A tryptophan on a helix of this bacterial ABM domain-containing protein marks the binding site, a surface of leucines and aromatic rings bordered by charged residues.

The target sequence: MIAVLFEAMAVTEKKERYFQLAEQLKPLLSDIEGFISIERFQSTTNPDKFISLSWWQDEEAIKKWKKNVQHKLAQNEGKSSIFSSYKINVLTSTREYCSQ

The starting minibinder, 63 residues long: GVYFVELSDNPDLVLSELISFRDRVLKLGPGPNDIFIFRVRGREFVALSLDELEMYVEILANQ

Backbone model:
Amino acid sequence: MIAVLFEAMAVTEKKERYFQLAEQLKPLLSDIEGFISIERFQSTTNPDKFISLSWWQDEEAIKKWKKNVQHKLAQNEGKSSIFSSYKINVLTSTREYCSQ
Amino acid sequence: GVYFVELSDNPDLVLSELISFRDRVLKLGPGPNDIFIFRVRGREFVALSLDELEMYVEILANQ
């Protein structure tokens, strides 16, 4: 299982609308092969900082989702109308510990 | 005005077709009051401005 951790600083006036649109898109994401789940969390100390944590079956599922768009995404050269900064990590679990 | 697209039922094409729609709309030079709608598998998503259309693209692209 692969996690994608998206960490961002949102433009303050756009933040609420971003979360509304992101919530509306969730049912669309459930149709993606190998997509498991996503949840978004807002920082308790910096209201413009948030994370998005998604889970995928494997890295191939993530690559398949972006397969036909890498060229077009590069054309925008990282422009963002929502974020003043962001960072993405694609992560594997080295140890899992669960409570019930 | 209203710009509309029906996106593919194939999930693998949704992001690429949404980006193509955004690019086509940008080329047409939309006005400040224009609305943008895309439909995917019977669900409509409404962008009330070009900024919101960009938000949809960025949200889907940054999974």
């Amino acid at each position: 299982m692969i996690a994608v951790l998206f960490e961002a600083m949102a433009v303050t006036e756009k933040k609420e609308r971003y979360f509304q649109l992101a919530e509306q898109l969730k049912p669309l994401l459930s149709d993606i092969e190998g997509f498991i789940s996503i949840e978004r969390f807002q920082s308790t100390t910096n209201p413009d900082k948030f994370i998005s944590l998604s889970w995928w079956q494997d890295e191939e599922a993530i690559k398949k989702w972006k397969k036909n768009v890498q060229h077009k995404l590069a054309q925008n050269e990282g422009k963002s109308s929502i974020f003043s900064s962001y960072k993405i990590n694609v992560l594997t679990s080295t140890r899992e510990y669960c409570s019930q | 005005g209203v710009y509309f697209v029906e996106l593919s039922d194939n999930p693998d094409l949704v992001l690429s077709e949404l980006i193509s729609f955004r690019d086509r709309v940008l080329k047409l030079g939309p006005g400040p009051n224009d609305i943008f709608i895309f439909r995917v598998r019977g669900r409509e998503f409404v962008a009330l401005s070009l900024d919101e259309l960009e938000m949809y693209v960025e949200i889907l692209a940054n999974q």

All structures here are predicted, and each binding outcome is computed from them rather than measured.

That tryptophan is target Trp65. The binder's second helix runs along target Leu21 and Leu25 to reach it, and its first helix approaches beside target Val69. Each variant is made from the template, the best design so far, and its substitutions are kept only if it improves on that template.

The first variant is Met55→Arg + Ala61→Lys, both in the second helix. Met55 rests against target Lys14, Leu21 and Ile82, while Ala61 touches target Leu73 and makes a backbone hydrogen bond to Lys66. Once these substitutions are made, the binder is predicted to grip far more loosely. No reliable complex emerges, plausibly because both add positive charge near target lysines.

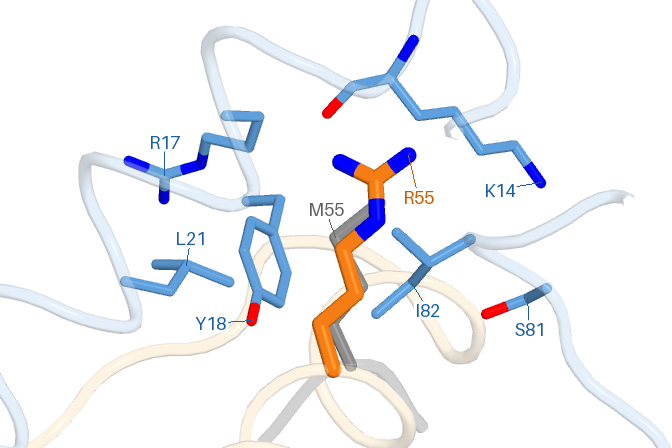
Met55→Arg overlaid on the template's pose near target Lys14, Leu21 and Ile82, with the old side chain gray, the new orange and the target blue. Only one of the repeated predictions is pictured each time, with dashes for its possible hydrogen bonds; the discussion ignores those that don't recur across predictions.

Ile19→Ala + Arg41→Gly + Met55→Ser + Glu58→Phe again alters the methionine, along with residues that touch target Val69 (Ile19), pair with target Asp31 (Arg41) and hydrogen-bond to target Ser80 and Ser81 (Glu58). The computed effect is to reduce binding sharply. The binder cannot be placed with confidence; shrinking several contact residues probably removes too much surface.

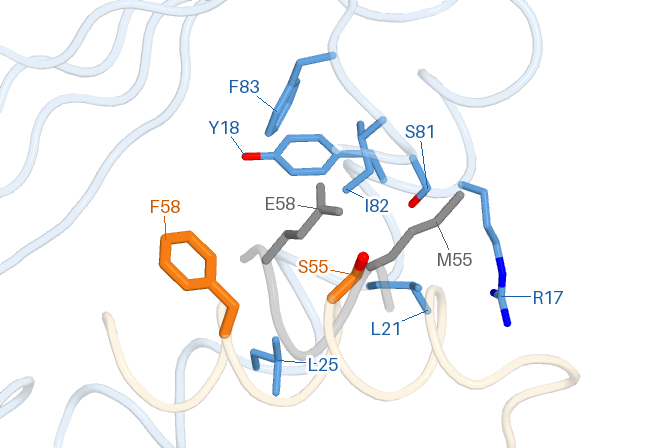
Glu58→Phe and Met55→Ser overlaid on the template's pose, near target Tyr18, Leu21 and Ile82.

In Tyr56→Thr + Asn62→Ile, the original tyrosine lies on target Leu21 and Leu25 and hydrogen-bonds to Gln24, and the asparagine meets target Phe6. This form is expected to grip much less tightly. Its pose is uncertain, but threonine is probably too short to cover the leucines as a ring does.

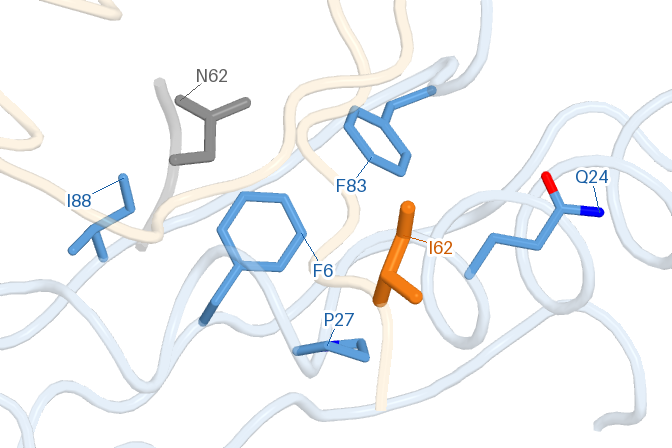
Asn62→Ile overlaid on the template's pose, with target Phe6, Phe83 and Ile88.

Glu58→Asp + Ile59→Gln shortens the glutamate beside target Ser80 and replaces an isoleucine nestled among target Tyr18, Leu21, Ala22 and Leu25. Next to the template, the variant is predicted to bind far worse. No dependable pose is found, and the cost of burying a polar amide in that hydrophobic patch is a likely cause.

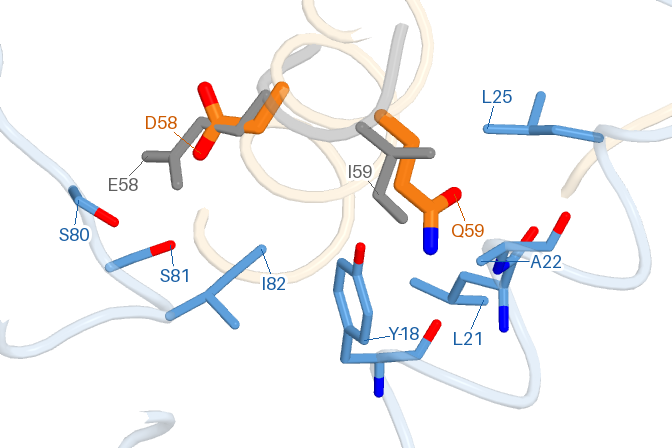
Glu58→Asp and Ile59→Gln overlaid on the template's pose, near target Tyr18, Leu25 and Ser80.

Asn33→Asp + Leu50→Met changes a loop residue and a second-helix residue, neither in steady contact with the target. The predicted outcome is essentially no change in affinity, so the template stays. The new side chains also remain off the interface, which probably explains their indifference.

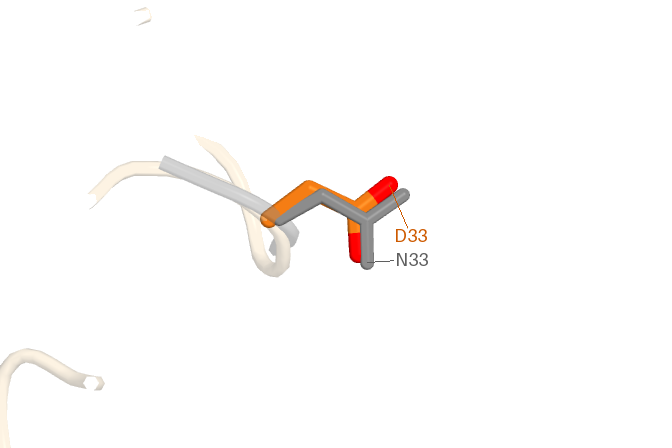
Asn33→Asp, with no target residue near enough to draw.

Phe45→Gln + Leu60→Phe replaces a strand residue lying on target Gln24 and Leu25, and a leucine fitted against target Leu25, Leu28 and Trp65. With both in place, the modelled grip is far looser. No convincing complex forms. Glutamine may give up useful nonpolar cover, or phenylalanine may crowd the space beside the tryptophan.

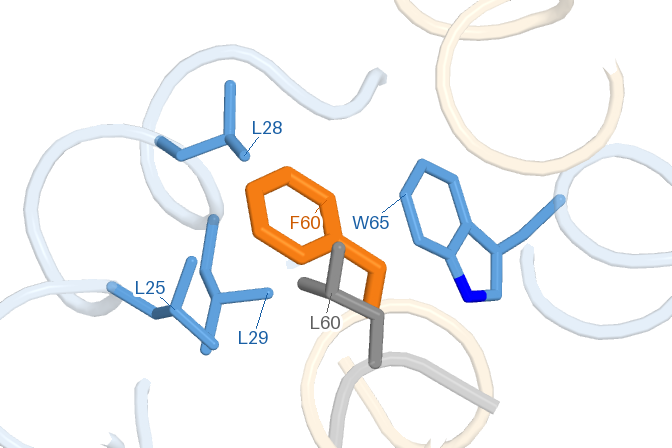
Leu60→Phe overlaid on the template's pose, among target Leu25, Leu28, Leu29 and Trp65.

Leu15→Pro + Ser20→Leu falls in the first helix, where Leu15 touches target Trp65 and Val69, and Ser20 grazes target Lys72. The pair greatly reduces predicted binding. Both new residues keep the same neighbors, so the contacts explain little; proline, lacking a backbone amide hydrogen, may destabilize the helix.

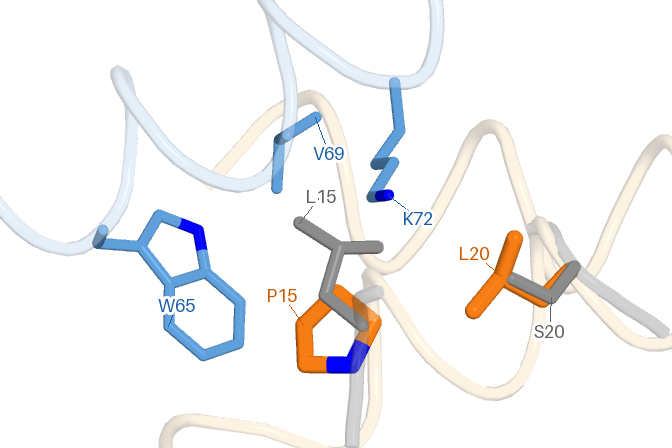
Leu15→Pro and Ser20→Leu beside target Trp65, Val69 and Lys72.

Ile19→Val + Ser20→Asp trims the residue on target Val69 and puts an acid in place of the serine near target Lys72. This form is predicted to grip more tightly and becomes the template. Val19 touches both of those target residues, and Asp20 forms a salt bridge with the lysine. Charge pairing is the likely benefit, although the substitutions are not tested separately.

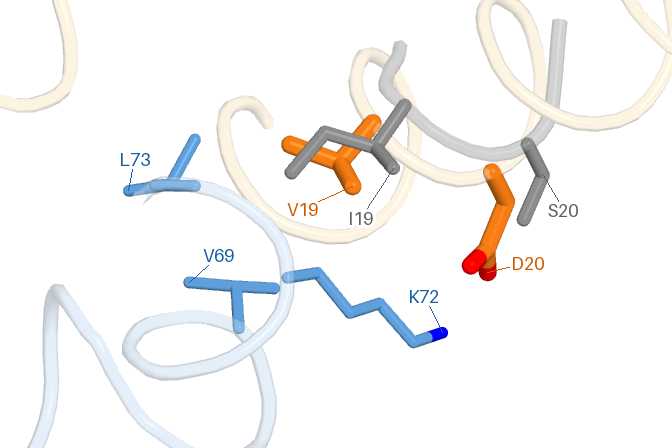
Ile19→Val and Ser20→Asp beside target Val69, Lys72 and Leu73.

Next comes Asp12→Asn + Ser16→Glu + Asp51→Glu + Glu58→Gln. Asp12 pairs with target Lys64 but lies close to the like charge of target Glu33, whose backbone it hydrogen-bonds. Ser16 skims target Lys67 and Val69, Asp51 pairs with target Lys14, and Glu58 now rests on target Ile82 and Phe83. Compared with the template, the variant is computed to bind better, and it takes over.

Asn12 loses the salt bridge but keeps the backbone bond, perhaps profiting from reduced repulsion. Glu16 settles on target Val69, Glu51 keeps its pairing and adds a hydrogen bond to target Ser81, and Gln58 stays on target Phe83. Any of these could contribute.

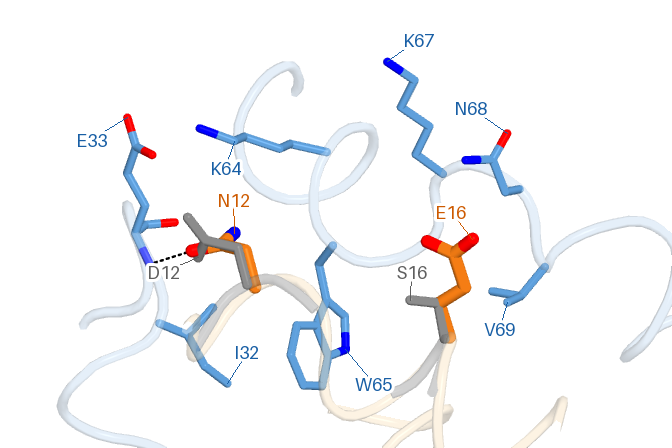
Asp12→Asn and Ser16→Glu with target Glu33, Lys64 and Val69.

Ala61→Arg + Asn62→Ser alters the end of the second helix, which touches target Leu73 and Phe6. The prediction is a large loss of affinity. Those contacts survive, though binder Glu16 leaves target Val69 and binder Gln63 loses a backbone bond to target Trp56. The cause is unclear, but arginine may be awkwardly large here.

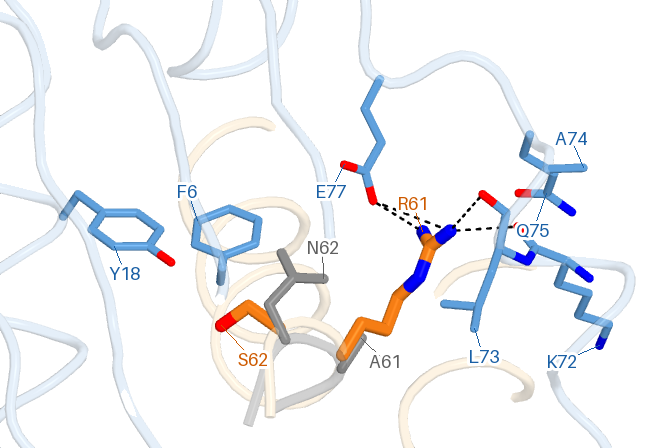
Ala61→Arg and Asn62→Ser near target Phe6, Lys72 and Leu73.

Glu51→Asp + Gln63→Leu restores the shorter acid opposite target Lys14 and replaces the terminal glutamine, which touches target Leu29 and Trp56 and makes backbone hydrogen bonds with target Ser54 and Trp56. Once this is done, the binder is expected to grip more tightly, and both substitutions enter the template. Asp51 retains the salt bridge, while Leu63 lodges against target Leu29, Phe35 and Trp65. Hydrophobic burial seems to outweigh the lost hydrogen bonds.

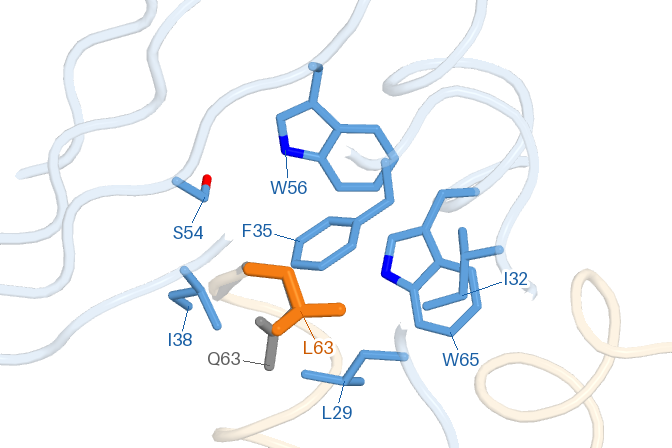
Gln63→Leu among target Leu29, Phe35, Trp56 and Trp65.

In Glu16→Thr + Arg43→Pro, the outgoing glutamate lies on target Asn68 and Val69, and the arginine on target Pro27. The effect is a steep fall in predicted binding. Thr16 touches target Lys72 instead, Pro43 makes no lasting contact, and binder Phe45 lifts off target Gln24, Leu25 and Leu28. Proline may distort the strand that carries this ring.

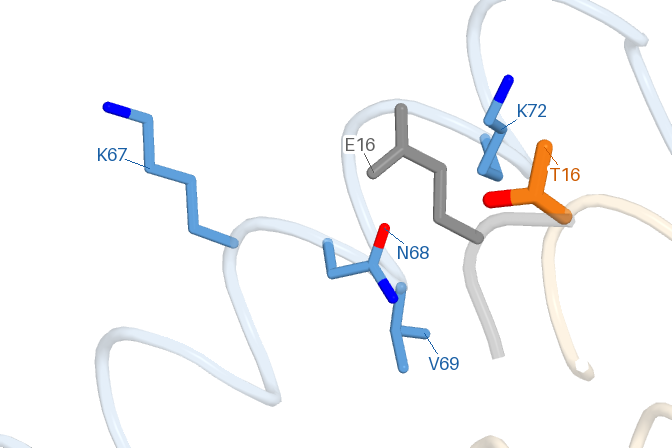
Glu16→Thr near target Asn68, Val69 and Lys72.

Pro11→Ile + Arg41→Glu + Met55→Arg + Ala61→Met changes the proline and arginine that meet target Asp31, the methionine spanning target Lys14 to Leu21, and the alanine on target Leu73. This form grips far less tightly in the prediction. Ile11 and Met61 gain neighbors, but Glu41 now faces target Asp31 and Arg55 approaches target Lys14. Repulsion between like charges probably overwhelms the added packing.

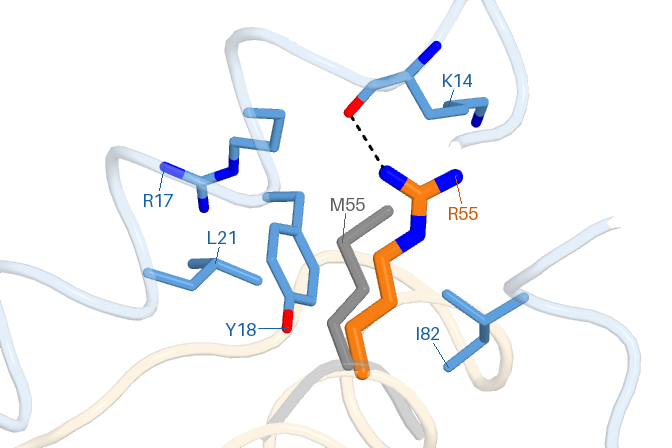
Met55→Arg beside target Lys14, Arg17, Leu21 and Ile82.

Val14→Gln + Ile59→Met exchanges a valine that only brushes target Trp65 and the isoleucine in the patch around target Ala22. Beside the template, the variant is expected to bind much worse. Met59 keeps the same partners, Gln14 grazes target Leu28, and binder Asn12 loses its bond to target Glu33. A flexible methionine may fit less snugly, or glutamine may disturb the binder's own packing.

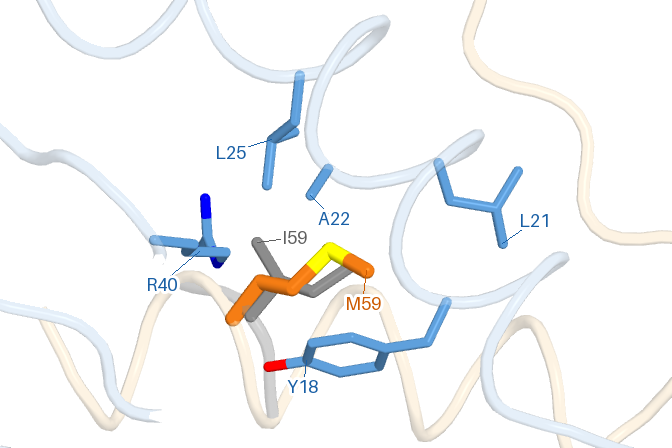
Ile59→Met against target Tyr18, Leu21, Ala22 and Leu25.

Arg22→Asn + Asp51→Asn + Ala61→Thr + Leu63→Lys involves, in order, a glancing contact with target Lys72, the salt bridge to target Lys14, packing on target Leu73, and the pocket beside target Trp65. The computed result is a severe loss of affinity. No trustworthy pose remains. Neutralizing the acid and putting a charge in a hydrophobic pocket are both plausible causes.

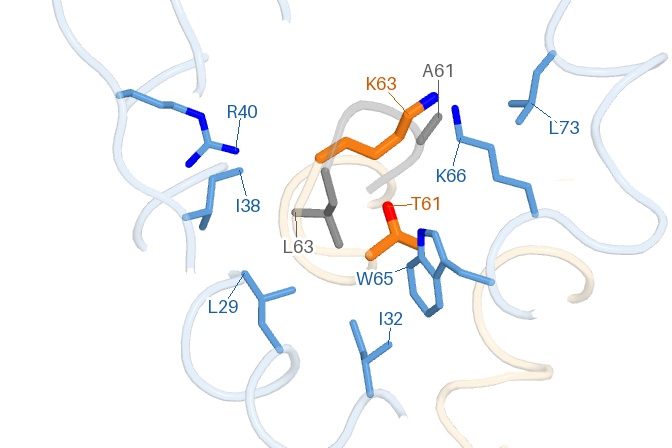
Leu63→Lys and Ala61→Thr overlaid on the template's pose, near target Leu29, Trp65 and Leu73.

In Asn12→Glu + Asp20→Ser + Leu48→Arg + Leu63→Gln, the old residues respectively bond to the target's Glu33 backbone, pair with its Lys72, skim its Arg17 and lie against its Trp65. After these substitutions, the predicted grip is looser. Glu12 pairs with target Lys64 but sits near the acid of Glu33, Ser20 loses the salt bridge, Arg48 finds no steady partner, and Gln63 regains its backbone bonds. Undoing much of the earlier chemistry likely accounts for the decline.

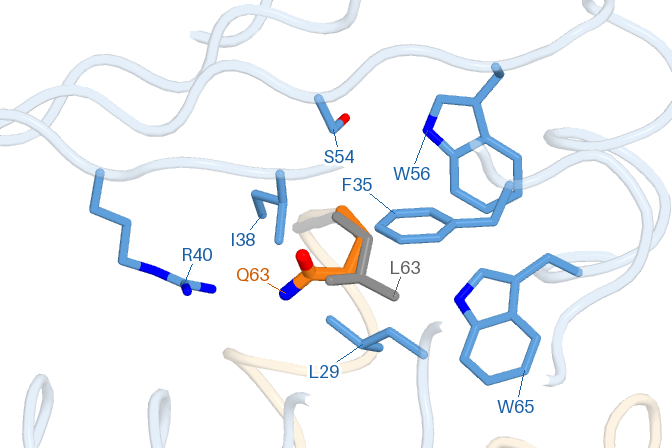
Leu63→Gln with target Leu29, Ser54, Trp56 and Trp65.

Asp51→Tyr + Tyr56→Thr + Val57→Leu + Ala61→Gln runs along the second helix, where Asp51 pairs with target Lys14, Tyr56 covers target Leu21 and Leu25, and the others lie by target Leu73. Together they cut modelled binding drastically. The binder shifts, and none of the new residues holds a steady contact, suggesting that the old ones help seat the helix.

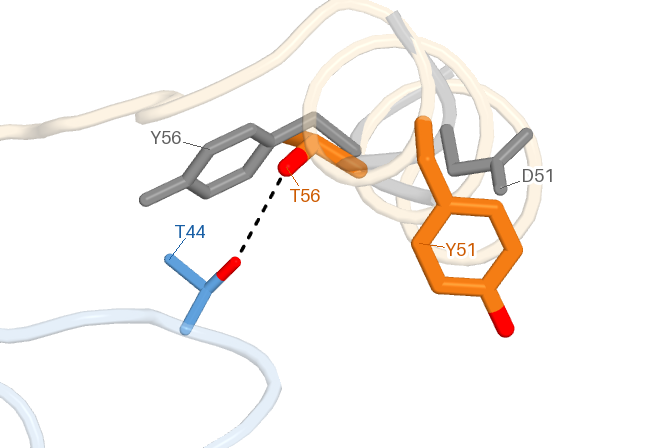
Tyr56→Thr and Asp51→Tyr with target Thr44, the template overlaid on the variant's pose.

Asp51→Asn + Leu60→Arg replaces the partner of target Lys14 and the leucine on target Leu25 and Trp65. This form is predicted to hold the target far less tightly. Asn51 merely grazes target Thr12, Arg60 lies on target Ile32 instead, and binder Leu15 also leaves the tryptophan. The leucine's nonpolar seat probably cannot accommodate a charge, and the missing salt bridge may add to the cost.

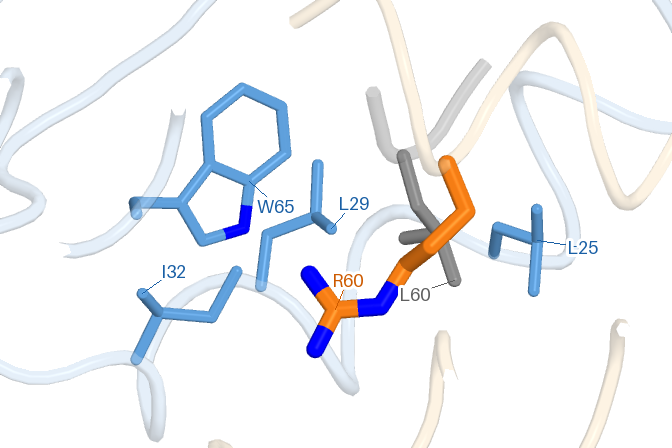
Leu60→Arg with target Leu25, Leu29, Ile32 and Trp65.

Asn12→Ser + Glu16→Asp + Gln58→Phe + Ala61→Met changes residues that meet, in turn, the target's Glu33, its Asn68 and Val69, its Lys79 and Phe83, and its Lys66 and Leu73. Relative to the template, the variant is computed to bind worse. Yet Phe58 joins target Phe6, Tyr18, Phe83 and Tyr86, Asp16 pairs with target Lys72, and Met61 reaches target Val69. Ser12 loses the backbone bond, but otherwise the contacts do little to explain the result.

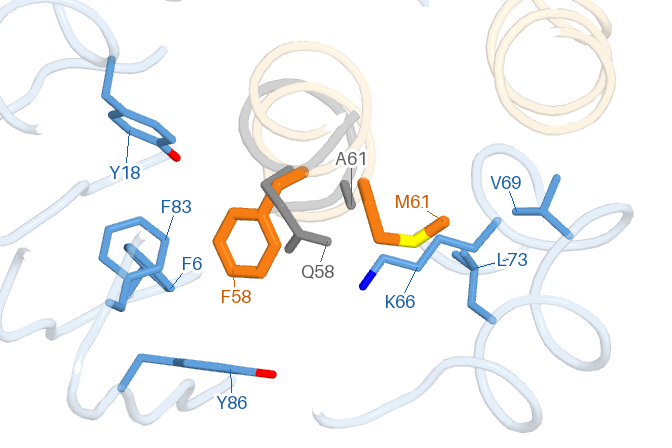
Gln58→Phe and Ala61→Met among target Phe6, Tyr18, Leu73 and Phe83.

The best design overall carries Asp12→Asn + Ser16→Glu + Ile19→Val + Ser20→Asp + Glu58→Gln + Gln63→Leu. It is predicted to bind far better than the start, with a confidently modelled interface.

Its sequence: GVYFVELSDNPNLVLEELVDFRDRVLKLGPGPNDIFIFRVRGREFVALSLDELEMYVQILANL

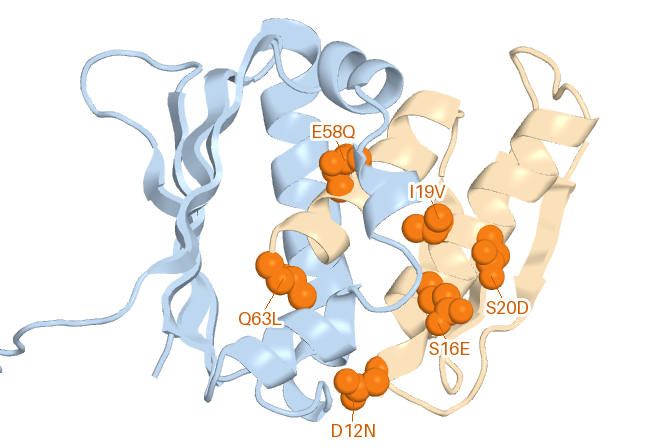
The final complex, with the target pale blue, the binder pale orange and side chains that differ from the start as orange spheres.

For this target, the predictions favor a hydrophobic face on the binder's second helix: Met55, Tyr56, Ile59 and Leu60, laid along target Tyr18, Leu21, Leu25 and Trp65. Binder Leu15 and Leu63 complete the cover around the tryptophan, and binder Phe45 supports the patch from a strand. At the rim they favor complementary charges, with acids at binder positions 20 and 23 for target Lys72, at 51 for target Lys14 and at 52 for target Arg17, and arginine at 41 for target Asp31. A neutral hydrogen-bonding amide appears to suit position 12, and a small alanine position 61.

They disfavor polar or charged replacements on the hydrophobic face, like charges across the rim, and proline within the contacting first helix or strand. Larger side chains that simply touch more of the target do not assure better predicted binding. Because every variant combines substitutions, these preferences are firmer as a pattern than at any single position.